Side-chain changes in a minibinder for Maturase K

The target is Maturase K from Rotaria: MPVQLKHLFVKKFEWLLYVIHYAADELRKNALTTIQYAEFGIPSCNIGRNESIHIGKNLVSILSTYMPHLHTLQLWRPDDFPWTSLRPNHKYGRYYGPFITRWKRSLSTVESVNDHVTVFEQDLSQLFDQLKEFIFVDICGIIPREKVEPYRLMAQTRFPNSRIDVQLTRFRLWI

The starting binder is: MEKIKIGPDASAEIRPDGEVTFHLGEDPDDTITVRADGDIDSEGIAELISILLEIYRAQRRRR

Predicted structure:
């Protein structure tokens, strides 16, 4: 029986995107189809250049295409739990620093918290809807205290038959 | 443990327990690690190395 890969760990998720971009034909030969556990580092959705903050939006499409039997996903994040960014694009230049400062300050508003809850619900729904065998997500990040209850209430409502654990540095959801 | 050189700054480390770590540059974070339940045969390892080598070479040509 051929060897079946079960665990994939990629410290920088963008590296996997790069591999897939250049090697899609070889990957169709089942290189990753047996993966059941995946672990990725994903860059900030709030700090960094436009291309880095949008890397995470490709997560579920990659998983469902190349790892359709995935059961467990662990993410390492420098901040917040959603992997899809809400930040507008802004040209790199002399006004970029002030733009990032204003963006970071906006993150504490009620409007931003509500928007992030909505995007995180969409992210989680995509994950659990598109991966038919998926069981458990574990996200290590850092959130402000005011997001703990909104994220927990959102997850309880969307996934009523699940086990949910939401902390300042961790989000875990089992179905 | 077996170590296979892929390029000037790229290698594969192969453990008997089925874990293979690909180092694809000088940055210690430029790695891909895969693990199987059981031993991985030499043909499977060679196929993985061949794929990653092609990707590594393509990446270097662009930069």
């Amino acid at each position: 029986m051929p060897v079946q890969l079960k665990h994939l760990f990629v410290k920088k998720f963008e590296w996997l995107l790069y591999v897939i971009h250049y090697a899609a034909d070889e990957l169709r030969k089942n290189a990753l189809t047996t993966i059941q556990y995946a672990e990725f580092g994903i860059p900030s959705c709030n700090i960094g250049r436009n291309e880095s903050i949008h890397i995470g939006k490709n997560l579920v499409s990659i998983l469902s295409t190349y790892m359709p039997h995935l059961h467990t996903l662990q993410l390492w994040r420098p901040d917040d739990f959603p992997w899809t960014s809400l930040r507008p694009n802004h040209k790199y230049g002399r006004y970029y620093g002030p733009f990032i400062t204003r963006w970071k300050r906006s993150l504490s508003t009620v409007e931003s918290v509500n928007d992030h809850v909505t995007v995180f619900e969409q992210d989680l729904s995509q994950l659990f809807d598109q991966l038919k065998e998926f069981i458990f997500v574990d996200i290590c990040g850092i959130i402000p205290r005011e997001k703990v209850e909104p994220y927990r209430l959102m997850a309880q409502t969307r996934f009523p038959n699940s086990r949910i654990d939401v902390q300042l540095t961790r989000f875990r959801l089992w179905i | 443990m077996e170590k296979i050189k892929i390029g000037p700054d790229a290698s594969a480390e192969i453990r008997p327990d089925g874990e293979v770590t690909f180092h694809l540059g000088e940055d210690p974070d430029d790695t891909i690690t895969v693990r199987a339940d059981g031993d991985i045969d030499s043909e499977g390892i060679a196929e993985l190395i061949s794929i990653l080598l092609e990707i590594y070479r393509a990446q270097r040509r662009r930069r």

All structures and binding outcomes here are computed predictions, not laboratory measurements.

Round 1 makes S50D and Q59Y in the binder's helix, where S50 has no lasting target contact and Q59 rests against target W15. Were the binder to carry both, how would it be expected to fare?

Prediction: Likely better, and this becomes the working design. Y59 lies against target Y18, which binder R62 leaves, and binder E54 reaches target E26. Since D50 makes no lasting contact, the aromatic pairing is a plausible cause, but neither change is tested alone.

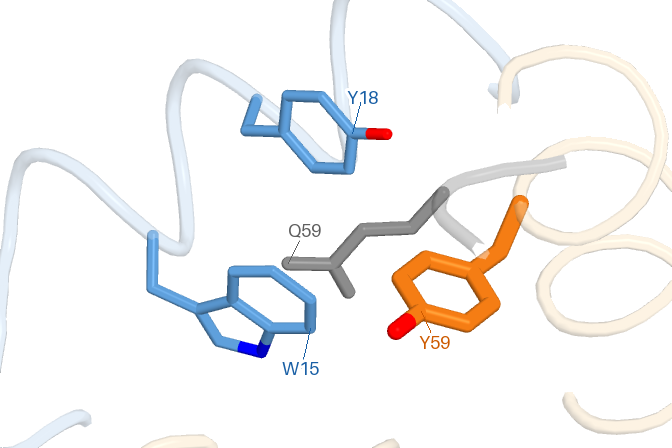
Q59Y with target W15 and Y18, showing the old side chain in gray, the new in orange and target residues in blue. In every panel, a dashed line is a polar contact in that particular model; the text goes by what most predictions agree on, which may be fewer bonds.

Round 2 combines D30K and R62L. Binder loop residue D30 forms a salt bridge with target K12 and touches W15, while helix residue R62 leans on target Y22. Would the pair be expected to raise or lower binding?

Prediction: Lower it greatly, so the working design stays. K30 keeps target W15 but loses the salt bridge. L62 touches target Y18 and Y22, while binder Y59 loses Y18. Either change could be responsible.

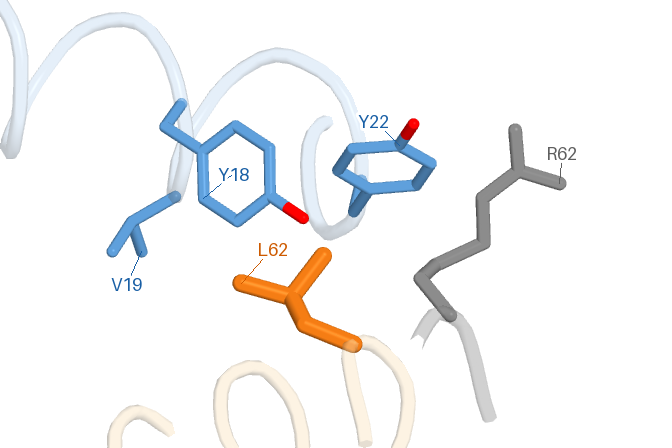
R62L with target Y18, V19 and Y22.

Round 3 pairs R15Y with R62L. R15, in the binder's second strand, has no consistent target contact, and R62 touches target Y22. Is the pair neutral as far as modelled binding goes?

Prediction: No, it is strongly detrimental and is dropped. The binder cannot be placed reliably on the target, so there are no contacts to explain the result.

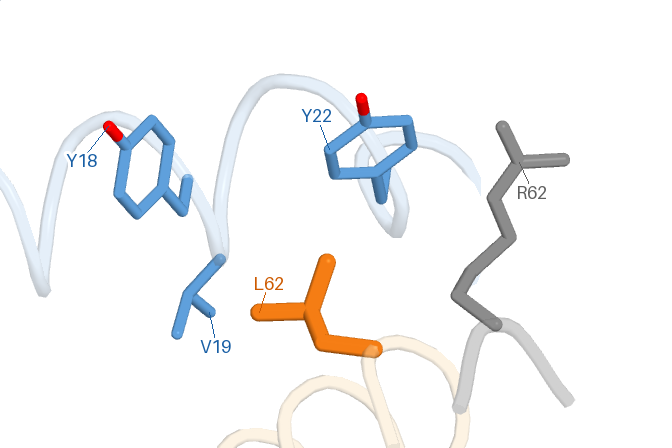
The R62L site and target Y18, V19 and Y22.

Round 4 brings I32M and I51Y. I32, in the binder's fourth strand, touches target V10 and V19, and I51, in the helix, touches target N30. What do these changes do to predicted affinity?

Prediction: They raise it substantially, and both join the working design. M32 nestles among target L8, V10 and W15, while Y51 spans target N30 and A31. Binder L24 trades packing against target W15 for a backbone hydrogen bond to it, and binder D37 gains a hydrogen bond to target H7. Flexible methionine may fit the hydrophobic patch better and tyrosine may cover more surface, but their contributions cannot be separated.

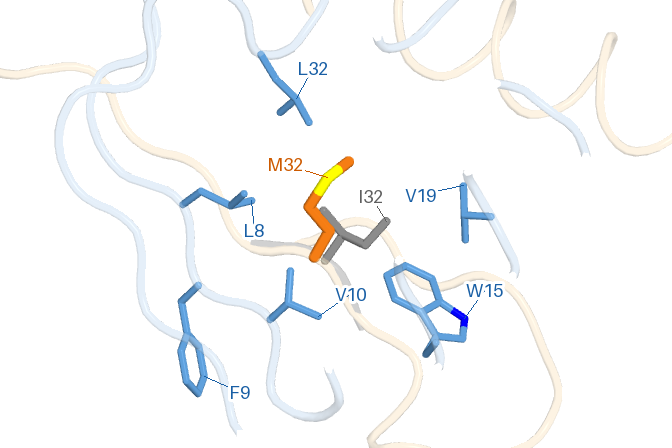
I32M with target L8, V10, W15 and V19.

Round 5 makes D30K alone, replacing the aspartate that pairs with target K12 and touches W15. Is the result expected to be a weaker binder?

Prediction: Yes, much weaker, so D30 stays. K30 still touches target W15 but has no salt bridge. Binder D29 picks up target K12, apparently without compensating. The likely cost is replacing an attraction to that lysine with a like charge.

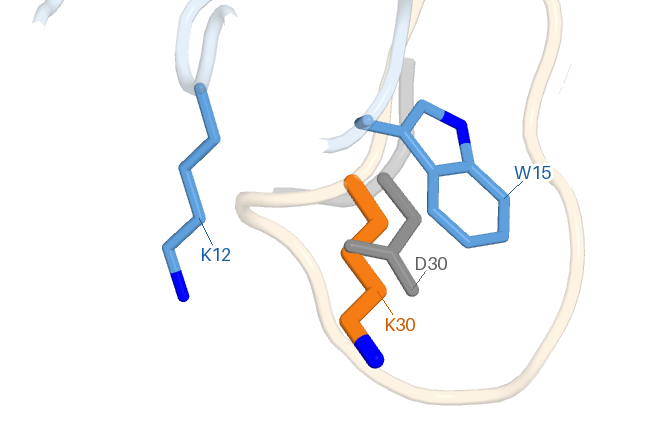
D30K with target K12 and W15.

Round 6 combines L24M with D30K. L24, in the binder's third strand, has the backbone hydrogen bond to target W15, and D30 contacts target K12 and W15. Is computed binding preserved, improved or reduced?

Prediction: Sharply reduced, and neither change is kept. M24 and K30 both lie against target W15, but the hydrogen bond and the salt bridge are gone, and binder M32 loses W15. Methionine does not appear to rescue the charge reversal here.

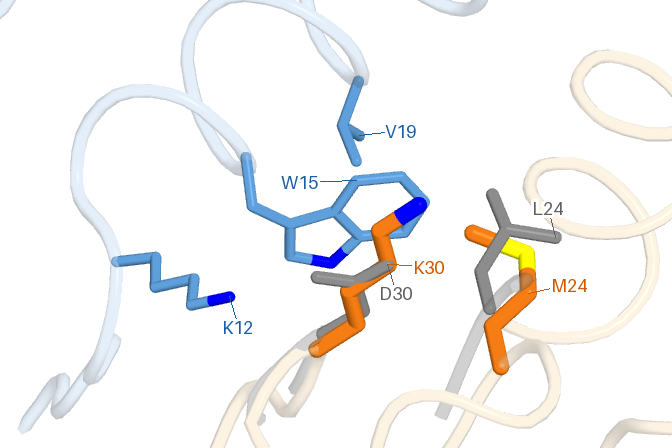
L24M and D30K with target K12, W15 and V19.

Round 7 tries P16D and D30K. Binder P16 sits in a loop without a stable target contact, whereas D30 pairs with target K12. With both changes, how would the binder be predicted to fare?

Prediction: Likely far worse than the working design, which stands. D16 finds no partner, and target K12 loses its bridges to binder positions 27 and 30, though it gains D29. An acid added away from the interface seems no substitute for one beside the lysine.

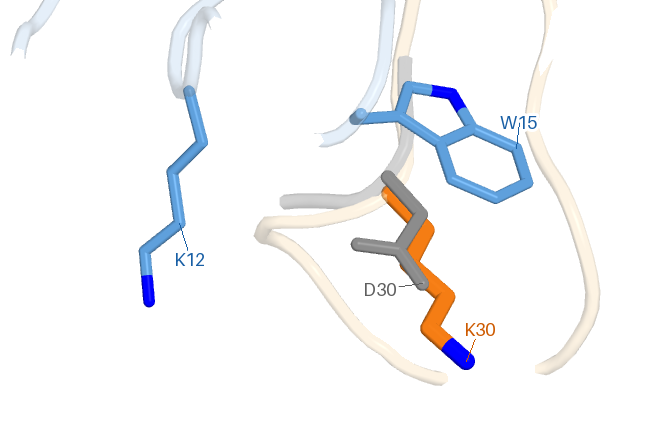
D30K beside target K12 and W15.

Round 8 joins F22L to D30K. F22, in the binder's third strand, only grazes target W15, while D30 touches both that ring and target K12. Should modelled binding rise or fall?

Prediction: It most likely falls steeply, and the pair is discarded. L22 has no lasting contact, K30 just brushes target W15, and binder D27 again loses target K12. The charge reversal could account for the fall, leaving the effect of F22L unclear.

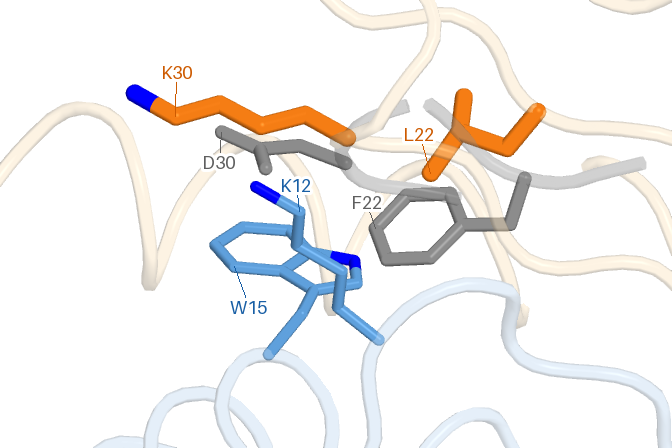
D30K and F22L with target K12 and W15.

Round 9 makes R62L alone. In the working design, R62 lies against target Y22, hydrogen bonds to its backbone and forms a salt bridge with target E26. Is this change expected to be neutral for binding?

Prediction: No, it is highly detrimental, so R62 remains. Leucine keeps the contact with target Y22 but can supply neither polar interaction, and binder A58 loses target E26. This suggests that the site needs arginine's charged, hydrogen-bonding tip as well as nonpolar contact.

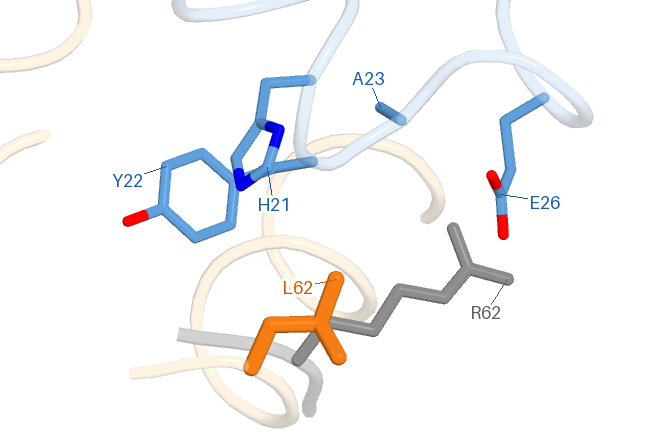
R62L with target H21, Y22, A23 and E26.

Round 10 introduces L24A and D37E. Binder L24 has its backbone hydrogen bond to target W15, and loop residue D37 touches target K6 and hydrogen bonds to H7. What happens to computed affinity?

Prediction: It drops markedly, and the working design is unchanged. A24 has no stable contact, while E37 keeps target K6 but loses H7. Binder L48 and Y59 also lose target L5 and Y22, respectively. Alanine may be too small or glutamate too long, but this round cannot tell which matters.

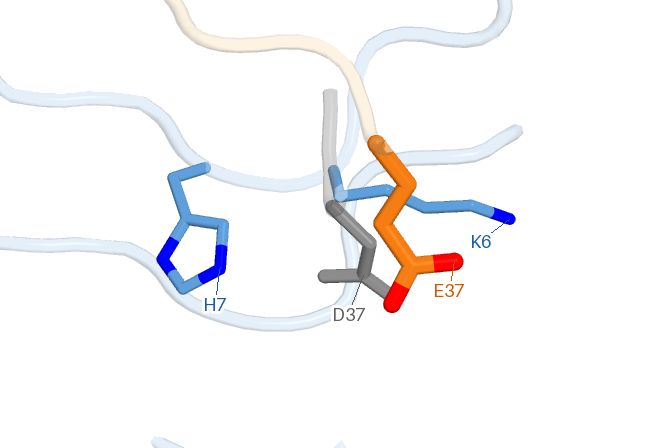
D37E with target K6 and H7.

Round 11 makes F22Q and L24Y in the binder's third strand, where F22 skims target W15 and L24 hydrogen bonds to it through the backbone. Does this weaken predicted binding?

Prediction: Yes, severely, and both are left behind. No dependable bound arrangement emerges, so contacts offer no explanation. A polar glutamine and a bulky tyrosine might disturb the binder's own packing, though that is conjecture.

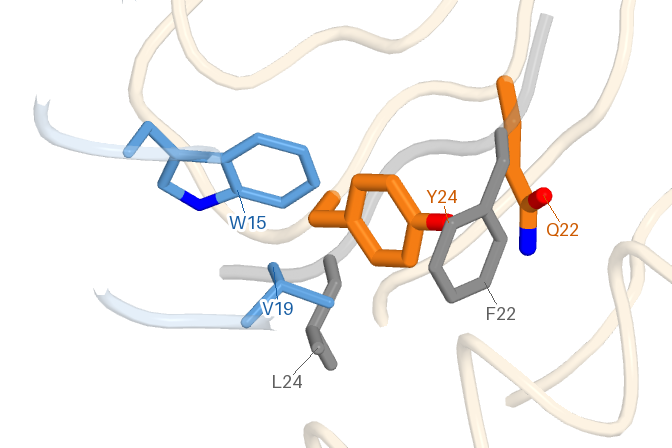
L24Y and F22Q with target W15 and V19.

Round 12 makes L52F, at a binder helix position with no persistent target contact. Is binding expected to be preserved, improved or reduced?

Prediction: Improved, and F52 enters the working design. It has no persistent target contact either, but its neighbor Y51 gains a hydrogen bond to the backbone of target L27. The benefit is probably indirect, with the larger ring perhaps adjusting how the helix sits.

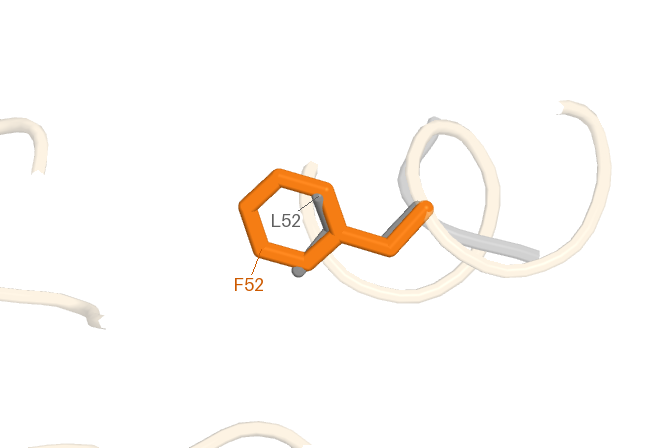
L52F, with no target residue near enough to be drawn.

Round 13 applies L24M and D30K to this updated design, in which L24 still hydrogen bonds to target W15 and D30 contacts target K12 and W15. How would the binder be expected to fare with them?

Prediction: Likely worse, so neither is adopted. Both new side chains touch target W15, but their positions give up the hydrogen bond and salt bridge, and binder I55 loses target L27. The missing polar interactions are a plausible cause.

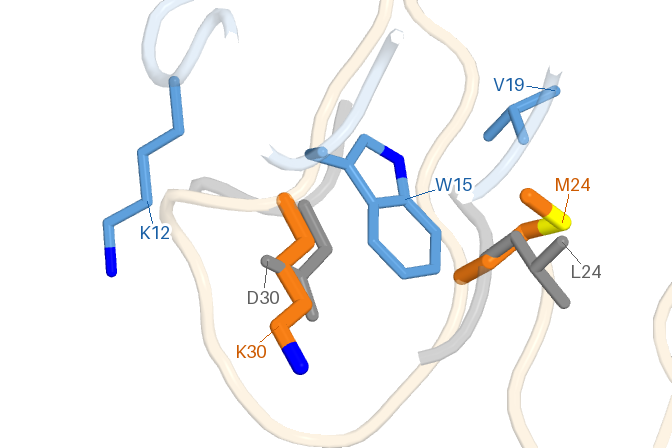
L24M and D30K beside target K12, W15 and V19.

Round 14 makes only D30K in the same design, removing the aspartate that engages target K12 and W15. Would this be expected to raise or lower binding?

Prediction: Lower it considerably, and D30 is retained. K30 touches only target W15, binder L24 and Y51 lose their hydrogen bonds to target W15 and L27, and binder I55 slips off L27. Charge reversal again seems the cause. The milder loss in round 13 hints that L24M softens it, although round 6 shows no such relief.

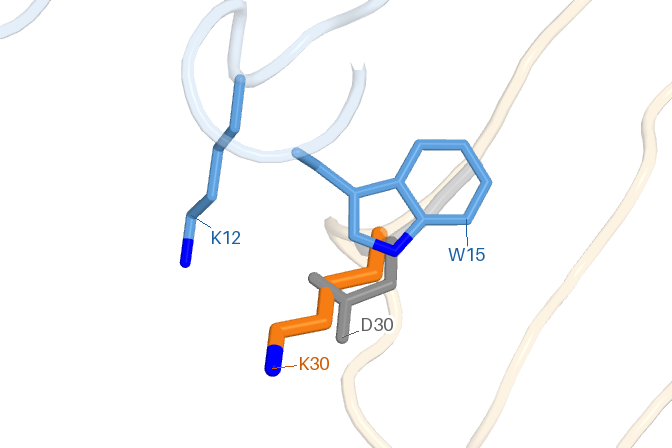
The D30K site with target K12 and W15.

Round 15 couples D30K with T31S. Binder D30 pairs with target K12, while T31, in the fourth strand, lightly brushes target F9, V10, K11 and W15. Is the combination neutral for modelled binding?

Prediction: No, it is very harmful and is set aside. S31 makes the same faint contacts as threonine. Target K12 loses binder positions 27 and 30 and gains D29, so the disrupted charge pairing is the likelier culprit.

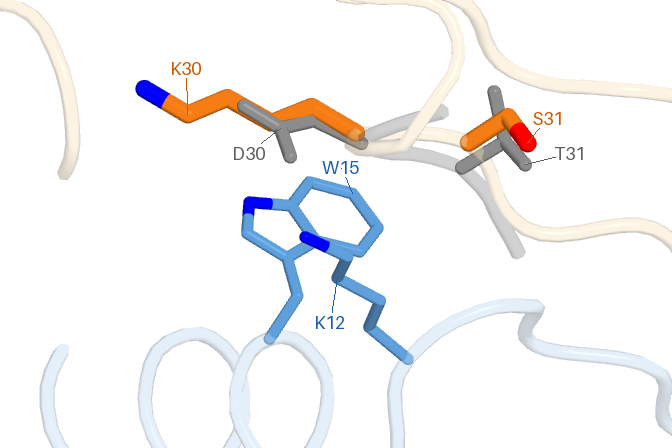
T31S and D30K with target K12 and W15.

Round 16 makes A36L and I55K. Binder loop residue A36 sits at the fringe of target Q4 through H7, and helix residue I55 rests against target E26 and L27. What does the pair do to predicted affinity?

Prediction: It reduces it drastically, and neither change is kept. The binder has no reliable placement from which to read contacts. Leucine might crowd the target's strand, or lysine might be ill suited beside nonpolar target L27, but neither is isolated.

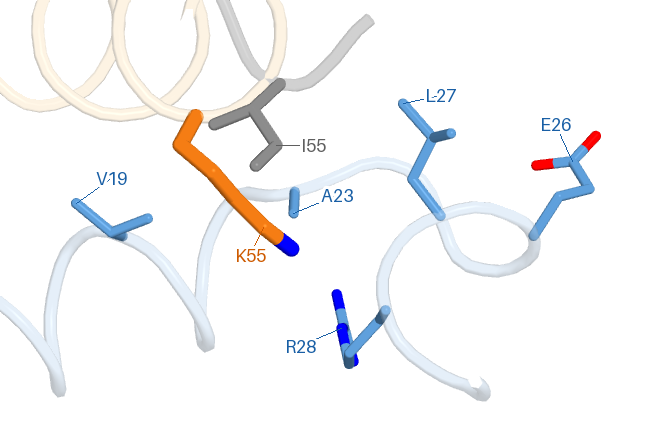
I55K with target V19, A23, E26 and L27.

The best design overall comes from round 12 and carries I32M, S50D, I51Y, L52F and Q59Y. It is predicted to bind far better than the start, with a confidently modelled interface. Its sequence is: MEKIKIGPDASAEIRPDGEVTFHLGEDPDDTMTVRADGDIDSEGIAELIDYFLEIYRAYRRRR

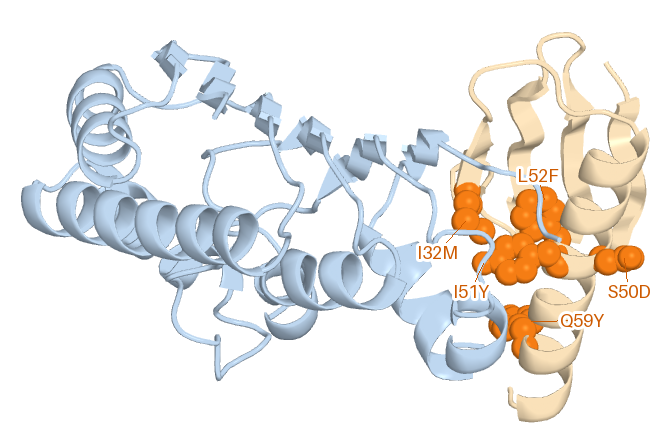
The whole final complex, with the target pale blue, the binder pale orange and side chains that differ from the start as orange spheres.

For this target, the predictions favor an acidic binder loop, with D27 and D30 facing target K12 and D29 facing target K11. Aspartate at binder position 30 has the strongest support. Next to this loop, binder T33 and R35 pair backbone to backbone with target F9, K6 and H7, an arrangement present from the start, though neither residue is varied. The favored design also has a flexible hydrophobic methionine at position 32 against target L8, V10, W15 and L32, and keeps leucine at 24 beside target W15.

Along the binder's helix, the predictions favor tyrosine at 51 for target L27 and A31 and at 59 for target Y18 and Y22, although these, like M32, arrive only in paired changes. Single changes support phenylalanine at 52, away from direct contact, and arginine at 62, which joins packing against target Y22 with a salt bridge to target E26.

The clearest things to avoid are lysine at binder position 30 and leucine at 62, each of which keeps an aromatic contact but sacrifices a charge pair. The predictions also disfavor L24A with D37E, F22Q with L24Y, and A36L with I55K, so the original residues are the safer choice at those positions.